Varying a nanobody against a Chloroflexota nuclease-domain protein

The target is a Phage-Barnase-EndoU-ColicinE5/D-RelE like nuclease 2 domain-containing protein from Chloroflexota, possibly just one domain of it: MVLNEGDGPRRFVDERGNEVRLSDERLRHILRRHPEMAFQAHRFAETLAEPDAIAPSRSRPAVRLYYRLYPDLRGRNRYVCIVVKQERGYSFILTAYLDRRIKEE

The starting binder is a 118-residue nanobody (VHH): EVQLVESGGGLVQPGGSLTLSCAASGSGFETYIAAWYRQAPGKKRELVAGILQDIVFGYADSVKGRFTISRDNAKNSVYLQMNSLRAEDTAVYYCAVRGFWKPGDTHWGQGTLVTVSS

Folding the sequences together gives this model.
């Protein structure tokens, strides 16, 4: 669920009802590093709320990777992956990208 | 509802330059992704470049270094500066916008023809 487009950080709700935030700085990072996400931003809310899988990060203990498959995407990278760091009180998005498979690790 | 009008197409010699303009009507233009697409005869429509706010993305490899997308939110307009034009740039160029955060239809202009020929 997207609460507000113009004021402050974007706020979402994950599959367990926890608040997940995306700052303007993180959004600029995503668009610069993963410009394909410019056309997939409308899928952030759905991927967080109804992921097909959630994987832990190997290297960062408070980080989880939310994956959802979108079969209508062209090419091989048809999973949206949203990388979330969990904090006290709320979580926040570190980055997002398209991936061809769910990380098994 | 958003309406889009492209202008600036025409006939130009190889090596020449053109500036395409796309004027948008309606409110909220600054919250939209704006993009230029092109479609050459017999080819599928392809993304040339996109822009959201001040962030440019998605330049096609064939146009990098020669084309520049920009926008002016005060004028509700997006531009494509095309330099060092080549015959393969001949196409109908389309302006397109869509909402960034919300699912919704892409709004397309009617297109402007660019012909690069000697």
């Amino acid at each position: 669920m997207v609460l507000n487009e113009g004021d402050g950080p974007r706020r979402f709700v994950d599959e367990r009802g926890n608040e997940v935030r995306l700052s303007d700085e993180r959004l600029r990072h995503i668009l610069r590093r993963h410009p394909e996400m410019a056309f997939q931003a409308h899928r952030f809310a759905e991927t967080l709320a109804e992921p097909d899988a959630i994987a832990p990060s190997r290297s960062r203990p408070a980080v989880r990777l939310y994956y959802r498959l979108y079969p209508d995407l062209r090419g091989r990278n048809r999973y949206v992956c949203i990388v979330v760091k969990q904090e006290r009180g709320y979580s926040f998005i570190l980055t997002a990208y398209l991936d061809r498979r769910i990380k098994e690790e | 509802e958003v309406q889009l009008v492209e202008s600036g197409g025409g006939l130009v010699q190889p090596g020449g330059s053109l500036t395409l303009s796309c004027a948008a009507s309606g409110s909220g233009f600054e919250t939209y992704i704006a993009a230029w697409y092109r479609q050459a005869p017999g080819k599928k429509r392809e993304l040339v470049a996109g822009i959201l706010q001040d962030i440019v993305f998605g330049y096609a490899d064939s146009v990098k270094g020669r084309f520049t997308i920009s926008r002016d939110n005060a004028k509700n307009s997006v531009y494509l500066q095309m330099n060092s034009l080549r015959a393969e740039d001949t196409a109908v160029y389309y302006c397109a916008v869509r909402g960034f955060w919300k699912p919704g239809d892409t709004h397309w202009g009617q297109g402007t023809l660019v012909t690069v020929s000697s």

Residues are numbered sequentially along each chain, not by an antibody scheme. The site on the target is mostly helical, taking in L27, R28, L31, R32, P35, A38, F39, A41, H42 and F44, while strands add R10, F12 and L22. It is largely hydrophobic, with arginines supplying positive charge.

Each mutant is compared with its parent, the best design so far. All structures and effects on binding described here come from computation rather than measurement.

1. What does K102V do in the binder's CDR3, where the lysine has no steady contact with the target? Predicted binding is about the same, so the starting design remains the parent. The valine only grazes target H42, which suggests that neither side chain contributes much here.

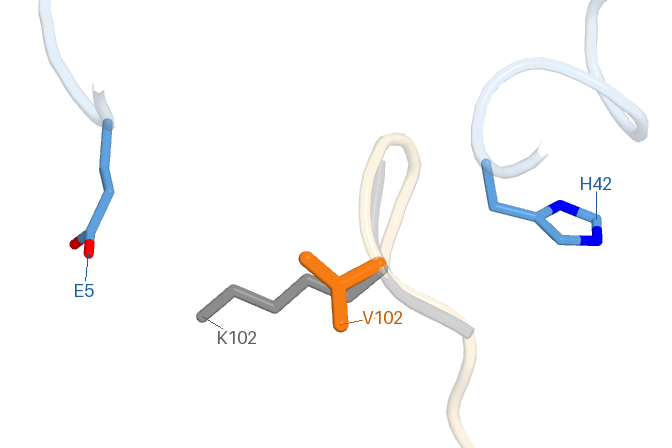
K102V near target E5 and H42, with the old side chain in gray, the new one in orange and target residues in blue. These views use one predicted model apiece and draw its polar contacts as dashes; some don't hold up in repeat predictions, and the text doesn't count them.

2. What if K102H, at that same position, comes together with W101N? The binder's tryptophan lies against target R10, F12, L22, A41 and F44, spanning strand and helix. This mutant is expected to be a weaker binder. It cannot be placed reliably on the target, so its contacts are unknown. Losing the broad aromatic ring is a plausible cause, though the pair does not separate the two mutations.

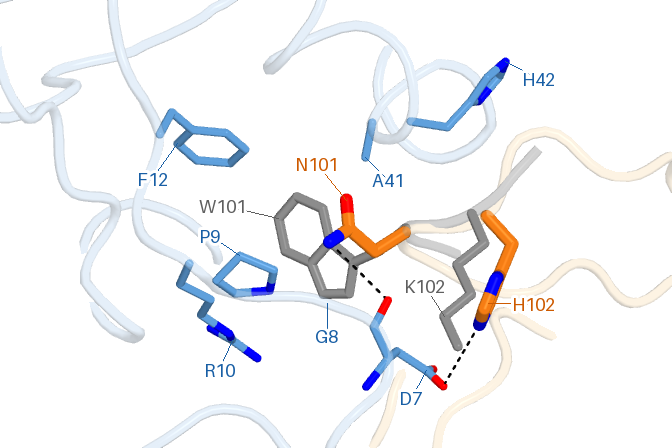
W101N and K102H, with target residues including R10, F12, A41 and H42.

3. How does F57M fare in CDR2, where the phenylalanine rests on target A38 and F39? It is predicted to weaken binding. No dependable pose emerges, so there are no new contacts to explain the result. Methionine is also hydrophobic, but its long, flexible chain may be harder to settle against this surface.

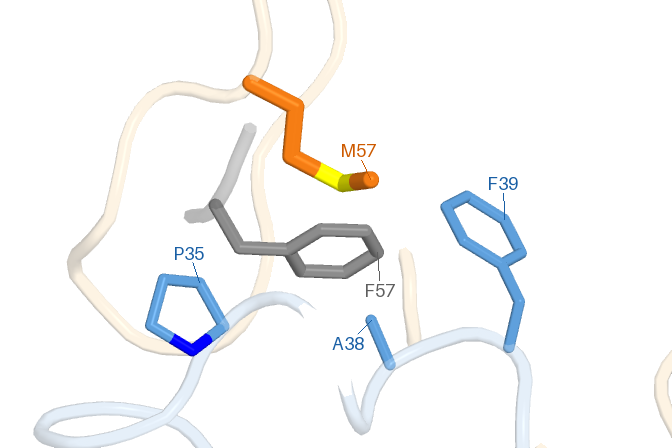
F57M beside target P35, A38 and F39.

4. What comes of pairing F100I with K102D in CDR3? The binder's F100 touches target L27, L31, A38 and A41, while K102 has no regular partner. The predicted effect is positive, and both mutations are carried forward. I100 keeps contact with target L27 and A41, and D102 just brushes H42. Nearby, binder R98 gains hydrogen bonds to target H42 and the backbone of F39. A smaller residue at 100 or the reversed charge at 102 may let the loop sit differently, but neither can be credited alone.

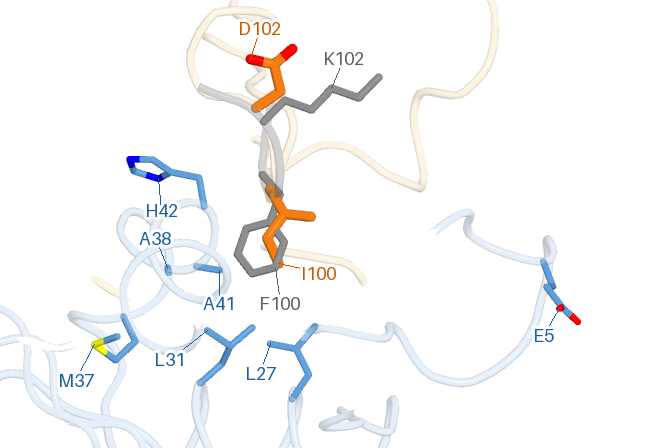
F100I and K102D, with target residues including L27, L31, A38, A41 and H42.

5. What happens with R98Q and P103Y, also in CDR3? The arginine leans on target F39 as well as making those hydrogen bonds, and the proline sits against target H42. The pair is computed to be unfavorable. Y103 still meets H42, but Q98 makes only glancing contact with F39 and H42. Glutamine is shorter than arginine, and the lost hydrogen bonds could be part of the cost, although the tyrosine could also be responsible.

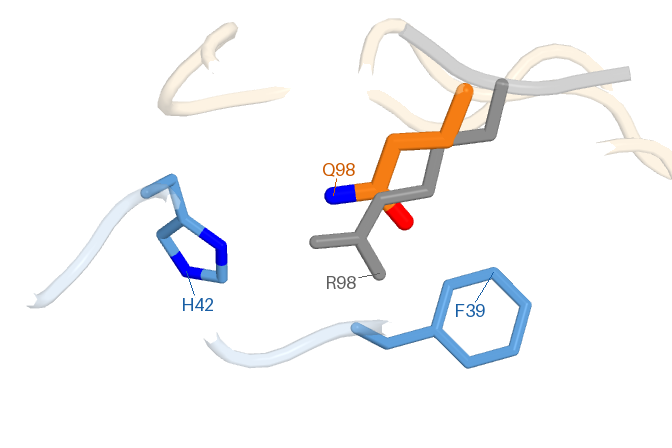
R98Q beside target F39 and H42.

6. How do D54N and F57H play out in CDR2? In this parent, D54 has no steady target contact, and F57 covers target P35, A38 and F39. The mutant is predicted to bind worse. N54 remains unengaged, while H57 touches target L31, P35 and A38 and hydrogen-bonds to the P35 backbone. The binder shifts, bringing its I33 onto target A38 and taking its I55 off target R28. The new hydrogen bond apparently does not make up for the altered packing.

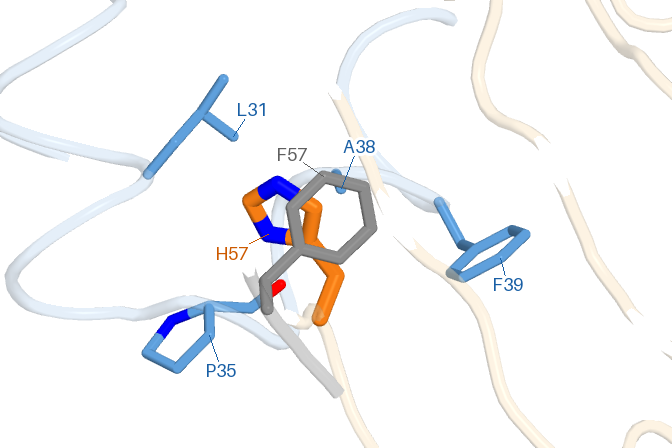
F57H with target L31, P35, A38 and F39.

7. What is the effect of W101L, which puts an aliphatic side chain where the binder's ring meets target R10, F12, L22, A41 and F44? It is predicted to weaken binding greatly, and the mutant has no trustworthy pose. Leucine is hydrophobic but smaller and not flat, so the size and shape of the ring probably matter.

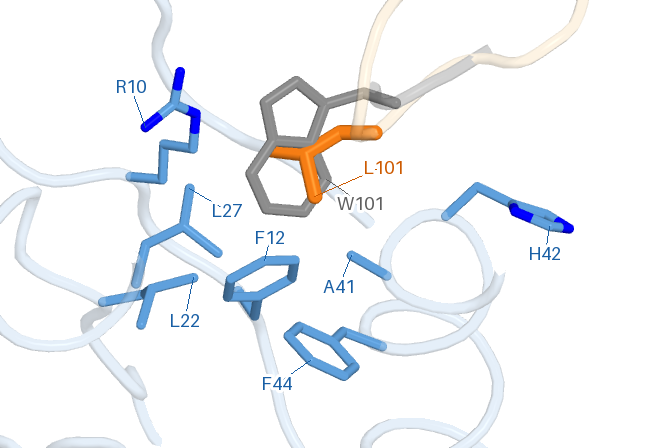
W101L among target residues including R10, F12, L22, A41 and F44.

8. What about I55Q in CDR2, where the isoleucine lies along target R28 and L31? The predicted effect is negative. The binder moves, and the glutamine rests against target R32 instead. A leucine and the hydrocarbon stem of an arginine can form a greasy patch, which probably suits isoleucine better than a polar amide.

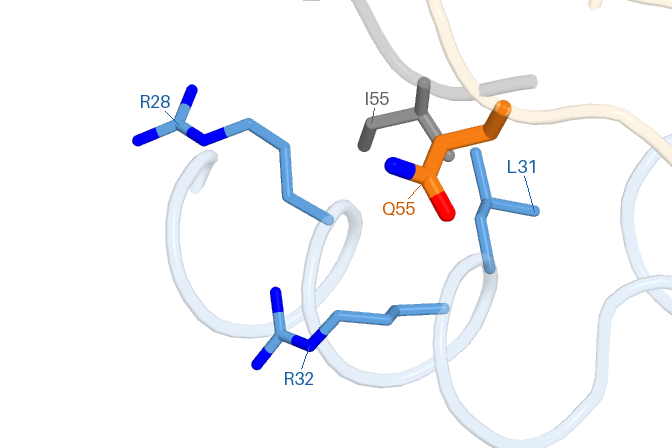
I55Q with target R28, L31 and R32.

9. How does the binder respond to W101T, with threonine replacing the tryptophan that reaches from target R10, F12 and L22 across to A41 and F44? This mutant is expected to be a much weaker binder. Its position on the target is uncertain, but a short, polar side chain seems unlikely to cover such a wide, mostly nonpolar surface.

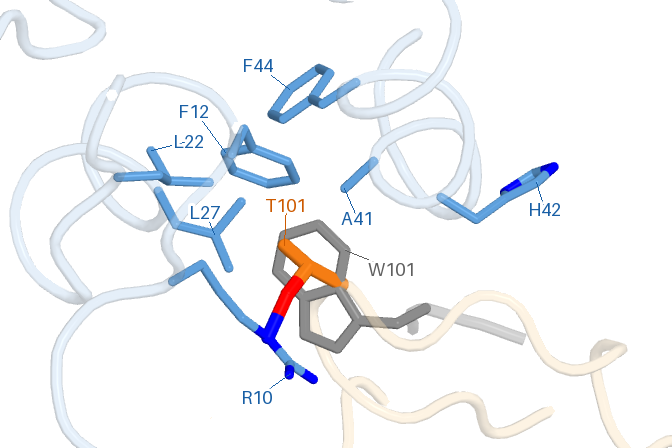
W101T with target residues including R10, F12, L22, A41 and F44.

10. And W101V, which removes the same ring from the same target patch? It is computed to be strongly unfavorable, again without a reliable pose. Valine is shaped like threonine, with a methyl in place of the hydroxyl. Their similar outcomes point to the missing ring as a larger problem than polarity.

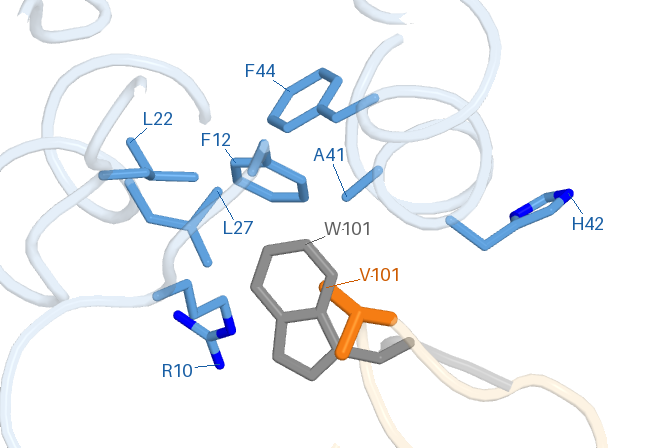
W101V near target residues including R10, F12, L22, A41 and F44.

11. What does P103Y do alone, replacing the binder's proline against target H42 while R98 stays? The mutant is predicted to bind worse. The tyrosine still contacts H42, and binder I33 picks up target A38, so the contacts do not explain the loss. Proline restricts the backbone and may help hold CDR3 in shape. Since P103Y is costly by itself, mutant 5 says little about R98Q.

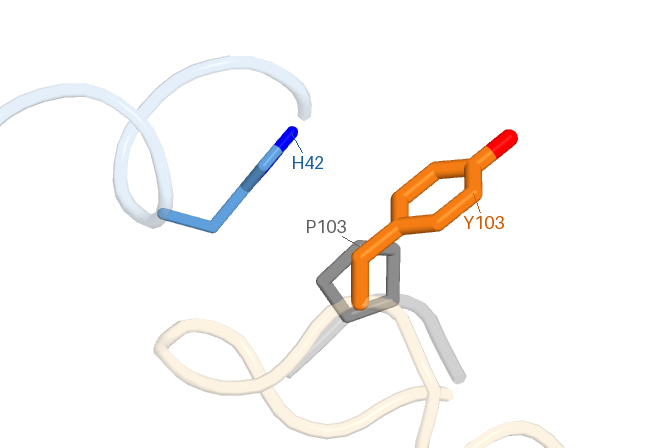
P103Y beside target H42.

12. What follows from F57L, at the binder position that covers target P35, A38 and F39? It is predicted to strengthen binding greatly, and this mutant becomes the parent. Leucine keeps the same partners, and contacts appear elsewhere: binder I33 with target A38, binder L52 with target L3, and binder Q53 with target M1. A more compact side chain may let the neighboring parts of the binder settle closer.

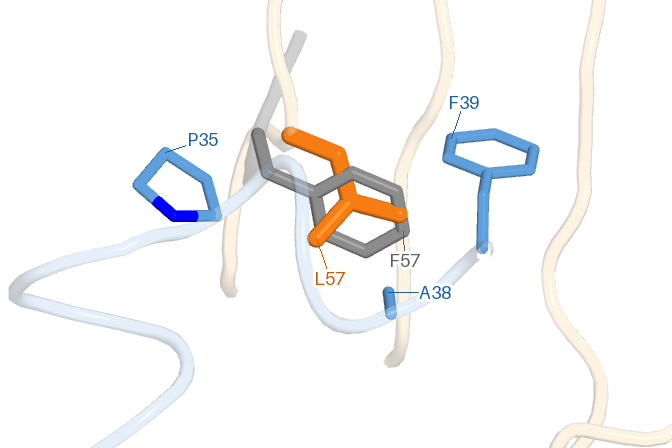
F57L with target P35, A38 and F39.

13. What if that leucine, still against target P35, A38 and F39, becomes aspartate in L57D? The predicted effect is strongly negative, and no convincing pose is found. The two side chains are broadly alike in shape, which makes charge the likely cause. Burying a carboxylate against nonpolar residues strips away its water and offers little in return.

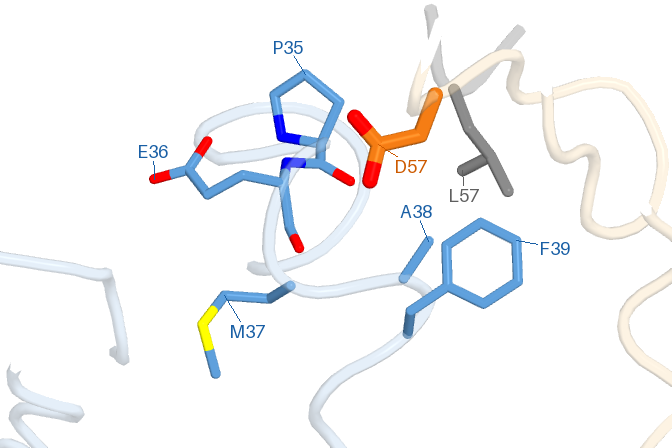
L57D with target P35, E36, M37, A38 and F39.

14. How does L52Y fare in CDR2, where the leucine touches target L3? The mutant is expected to be a stronger binder and takes over as parent. The tyrosine lies on target L27 and L31. Binder Q53 moves from target M1 to R28, and binder I100 gains target A38. The larger ring probably helps by reaching the helical leucines, with CDR2 trading contacts near the target's N terminus for ones in the main site.

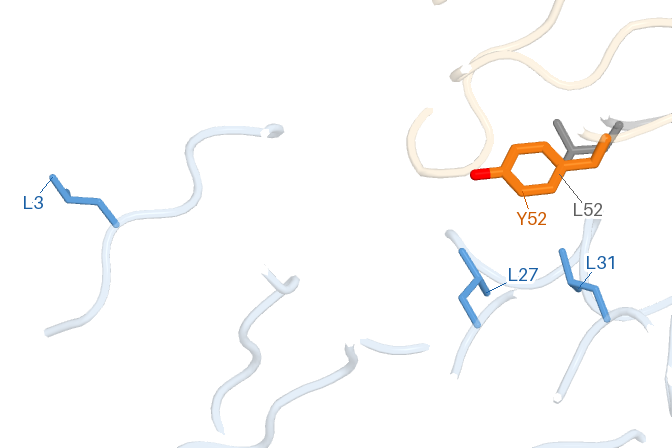
L52Y with target L3, L27 and L31.

15. What does W101L do in this parent, where the tryptophan touches target L27 as well as R10, F12, L22, A41 and F44? It is predicted to weaken binding, though less severely than in mutant 7. Leucine reaches only R10 and A41. Binder I100 swaps target A38 for L27, and binder L57 loses target F39. The smaller side chain appears to leave much of the hydrophobic patch uncovered.

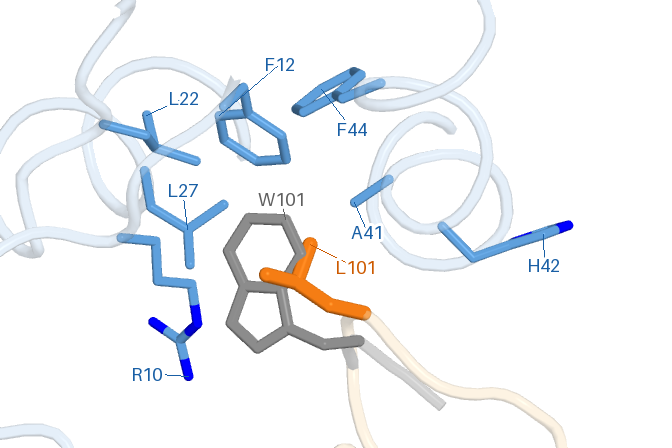
W101L among target residues including R10, F12, L22, L27, A41 and F44.

16. What happens when D54I is combined with W101D? The binder's D54 now forms salt bridges with target R28 and R32, and W101 occupies the patch around target F12, L22 and F44. The mutant is predicted to bind far worse and cannot be positioned with any certainty. A small, charged residue at 101 is a likely cause, given the other mutations there. Removing the salt bridges may add to the cost, but its share is unknown.

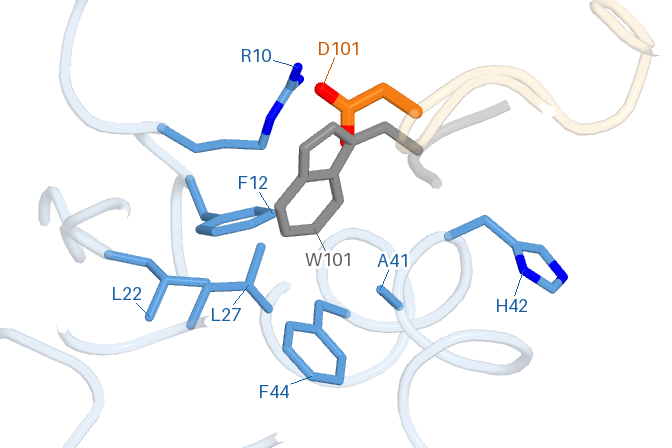
W101D laid onto the parent's pose, with target residues including R10, F12, L22, L27, A41 and F44.

17. What about Q53E, which adds a negative charge where the binder's glutamine touches and hydrogen-bonds to target R28? Predicted binding is essentially unchanged, and the parent keeps Q53. The glutamate stays against R28 and forms a salt bridge. The extra attraction may be offset by the cost of drawing a charged group out of water.

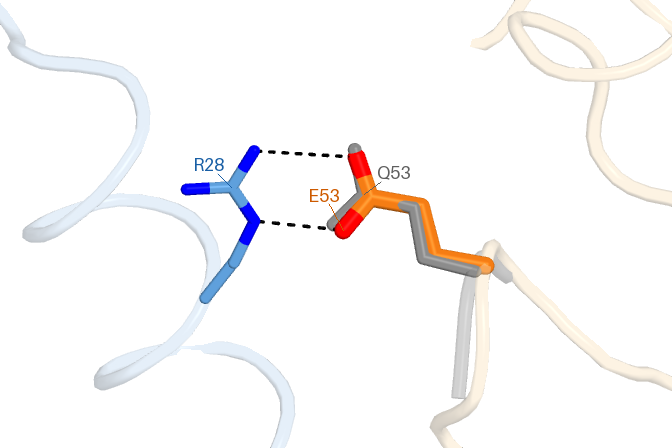
Q53E beside target R28.

18. How do R98I and W101F work together? The binder's arginine hydrogen-bonds to target H42 and the F39 backbone, and its tryptophan meets target R10, F12, L22, L27, A41 and F44. The pair is computed to be about neutral and is not carried forward. F101 retains all those partners except F44, while I98 only skims F39. Binder I100 gains target L27, but binder Q53 and L57 lose their packing against target R28 and F39, respectively. Another aromatic ring seems able to do much of tryptophan's job, and the R98 hydrogen bonds may be dispensable, although opposing effects could be cancelling out.

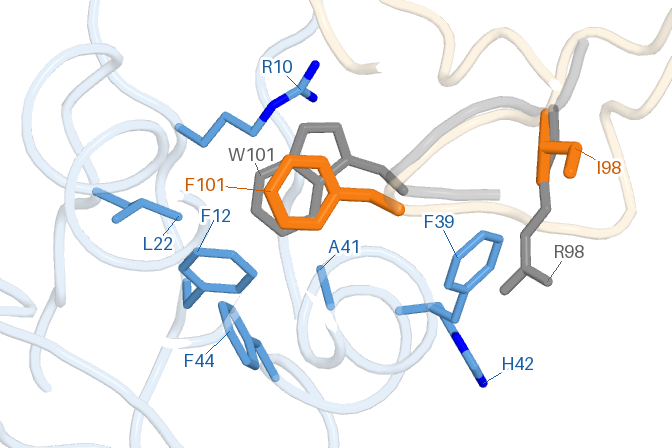
W101F and R98I with target R10, F12, L22, F39, A41, H42 and F44.

19. What does L57S do, putting a small polar residue where the binder's leucine meets target P35, A38 and F39? The mutant is predicted to bind about as well, so the parent stands. Serine touches only F39, and binder I55 loses target R28. The contacts do not explain why this costs so little. Perhaps being compact and uncharged matters more here than being hydrophobic, at least with Y52 in place.

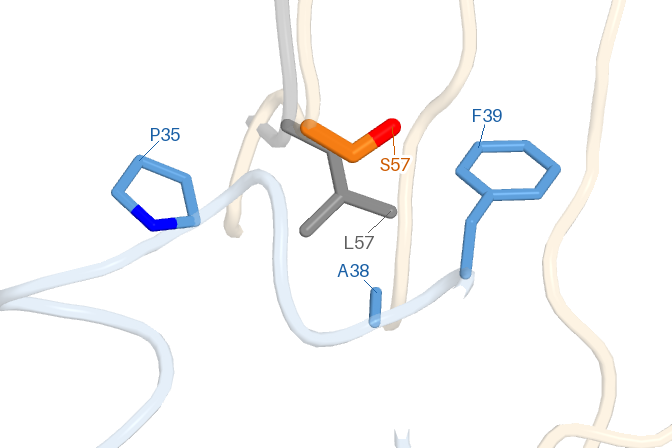
L57S with target P35, A38 and F39.

The best design overall is mutant 14, which carries L52Y, F57L, F100I and K102D and is predicted to bind far better than the starting nanobody. Its sequence is: EVQLVESGGGLVQPGGSLTLSCAASGSGFETYIAAWYRQAPGKKRELVAGIYQDIVLGYADSVKGRFTISRDNAKNSVYLQMNSLRAEDTAVYYCAVRGIWDPGDTHWGQGTLVTVSS

Its interface is modelled with confidence. CDR2 lies along the target's helical surface from L27 to F39, I33 of CDR1 joins it at target A38 and F39, and CDR3 extends from there to the strands.

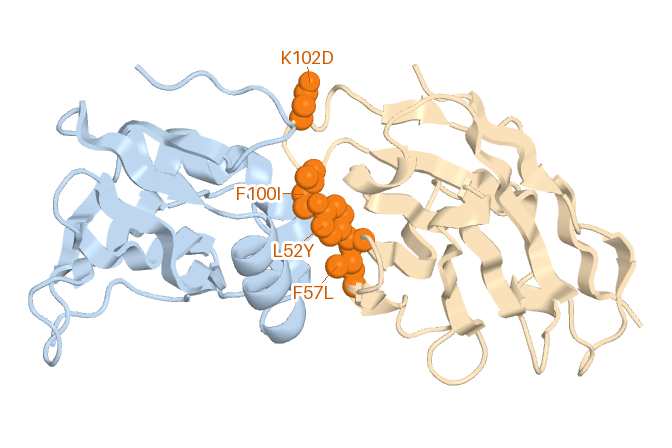
The whole final complex, with the target in pale blue, the binder in pale orange and side chains that differ from the start as orange spheres.

What does this target want from a binder? Most clearly, the predictions favor a large aromatic side chain at binder position 101, facing target R10, F12, L22, L27, A41 and F44. Tryptophan fills that role, and phenylalanine is tolerated when paired with R98I. Elsewhere in CDR3, they favor proline over tyrosine at 103, and I100 with D102 as a pair. Binder R98 supplies hydrogen bonds, but their importance is unsettled.

In CDR2, the predictions favor tyrosine at 52 against target L27 and L31, and a hydrophobic isoleucine at 55 against target R28, L31 and R32. Position 57 does best with something compact and uncharged: leucine, or serine in the final background. The target's R28 and R32 pair with binder D54, which is never varied alone, and either glutamine or glutamate serves at 53.

The changes to avoid, by these predictions, are smaller nonaromatic residues at 101, glutamine at 55, and aspartate, methionine or phenylalanine at 57. An added hydrogen bond or salt bridge does not assure a predicted gain here, and the clearest gains seem to come from fitting side-chain size and shape to the target's hydrophobic surface.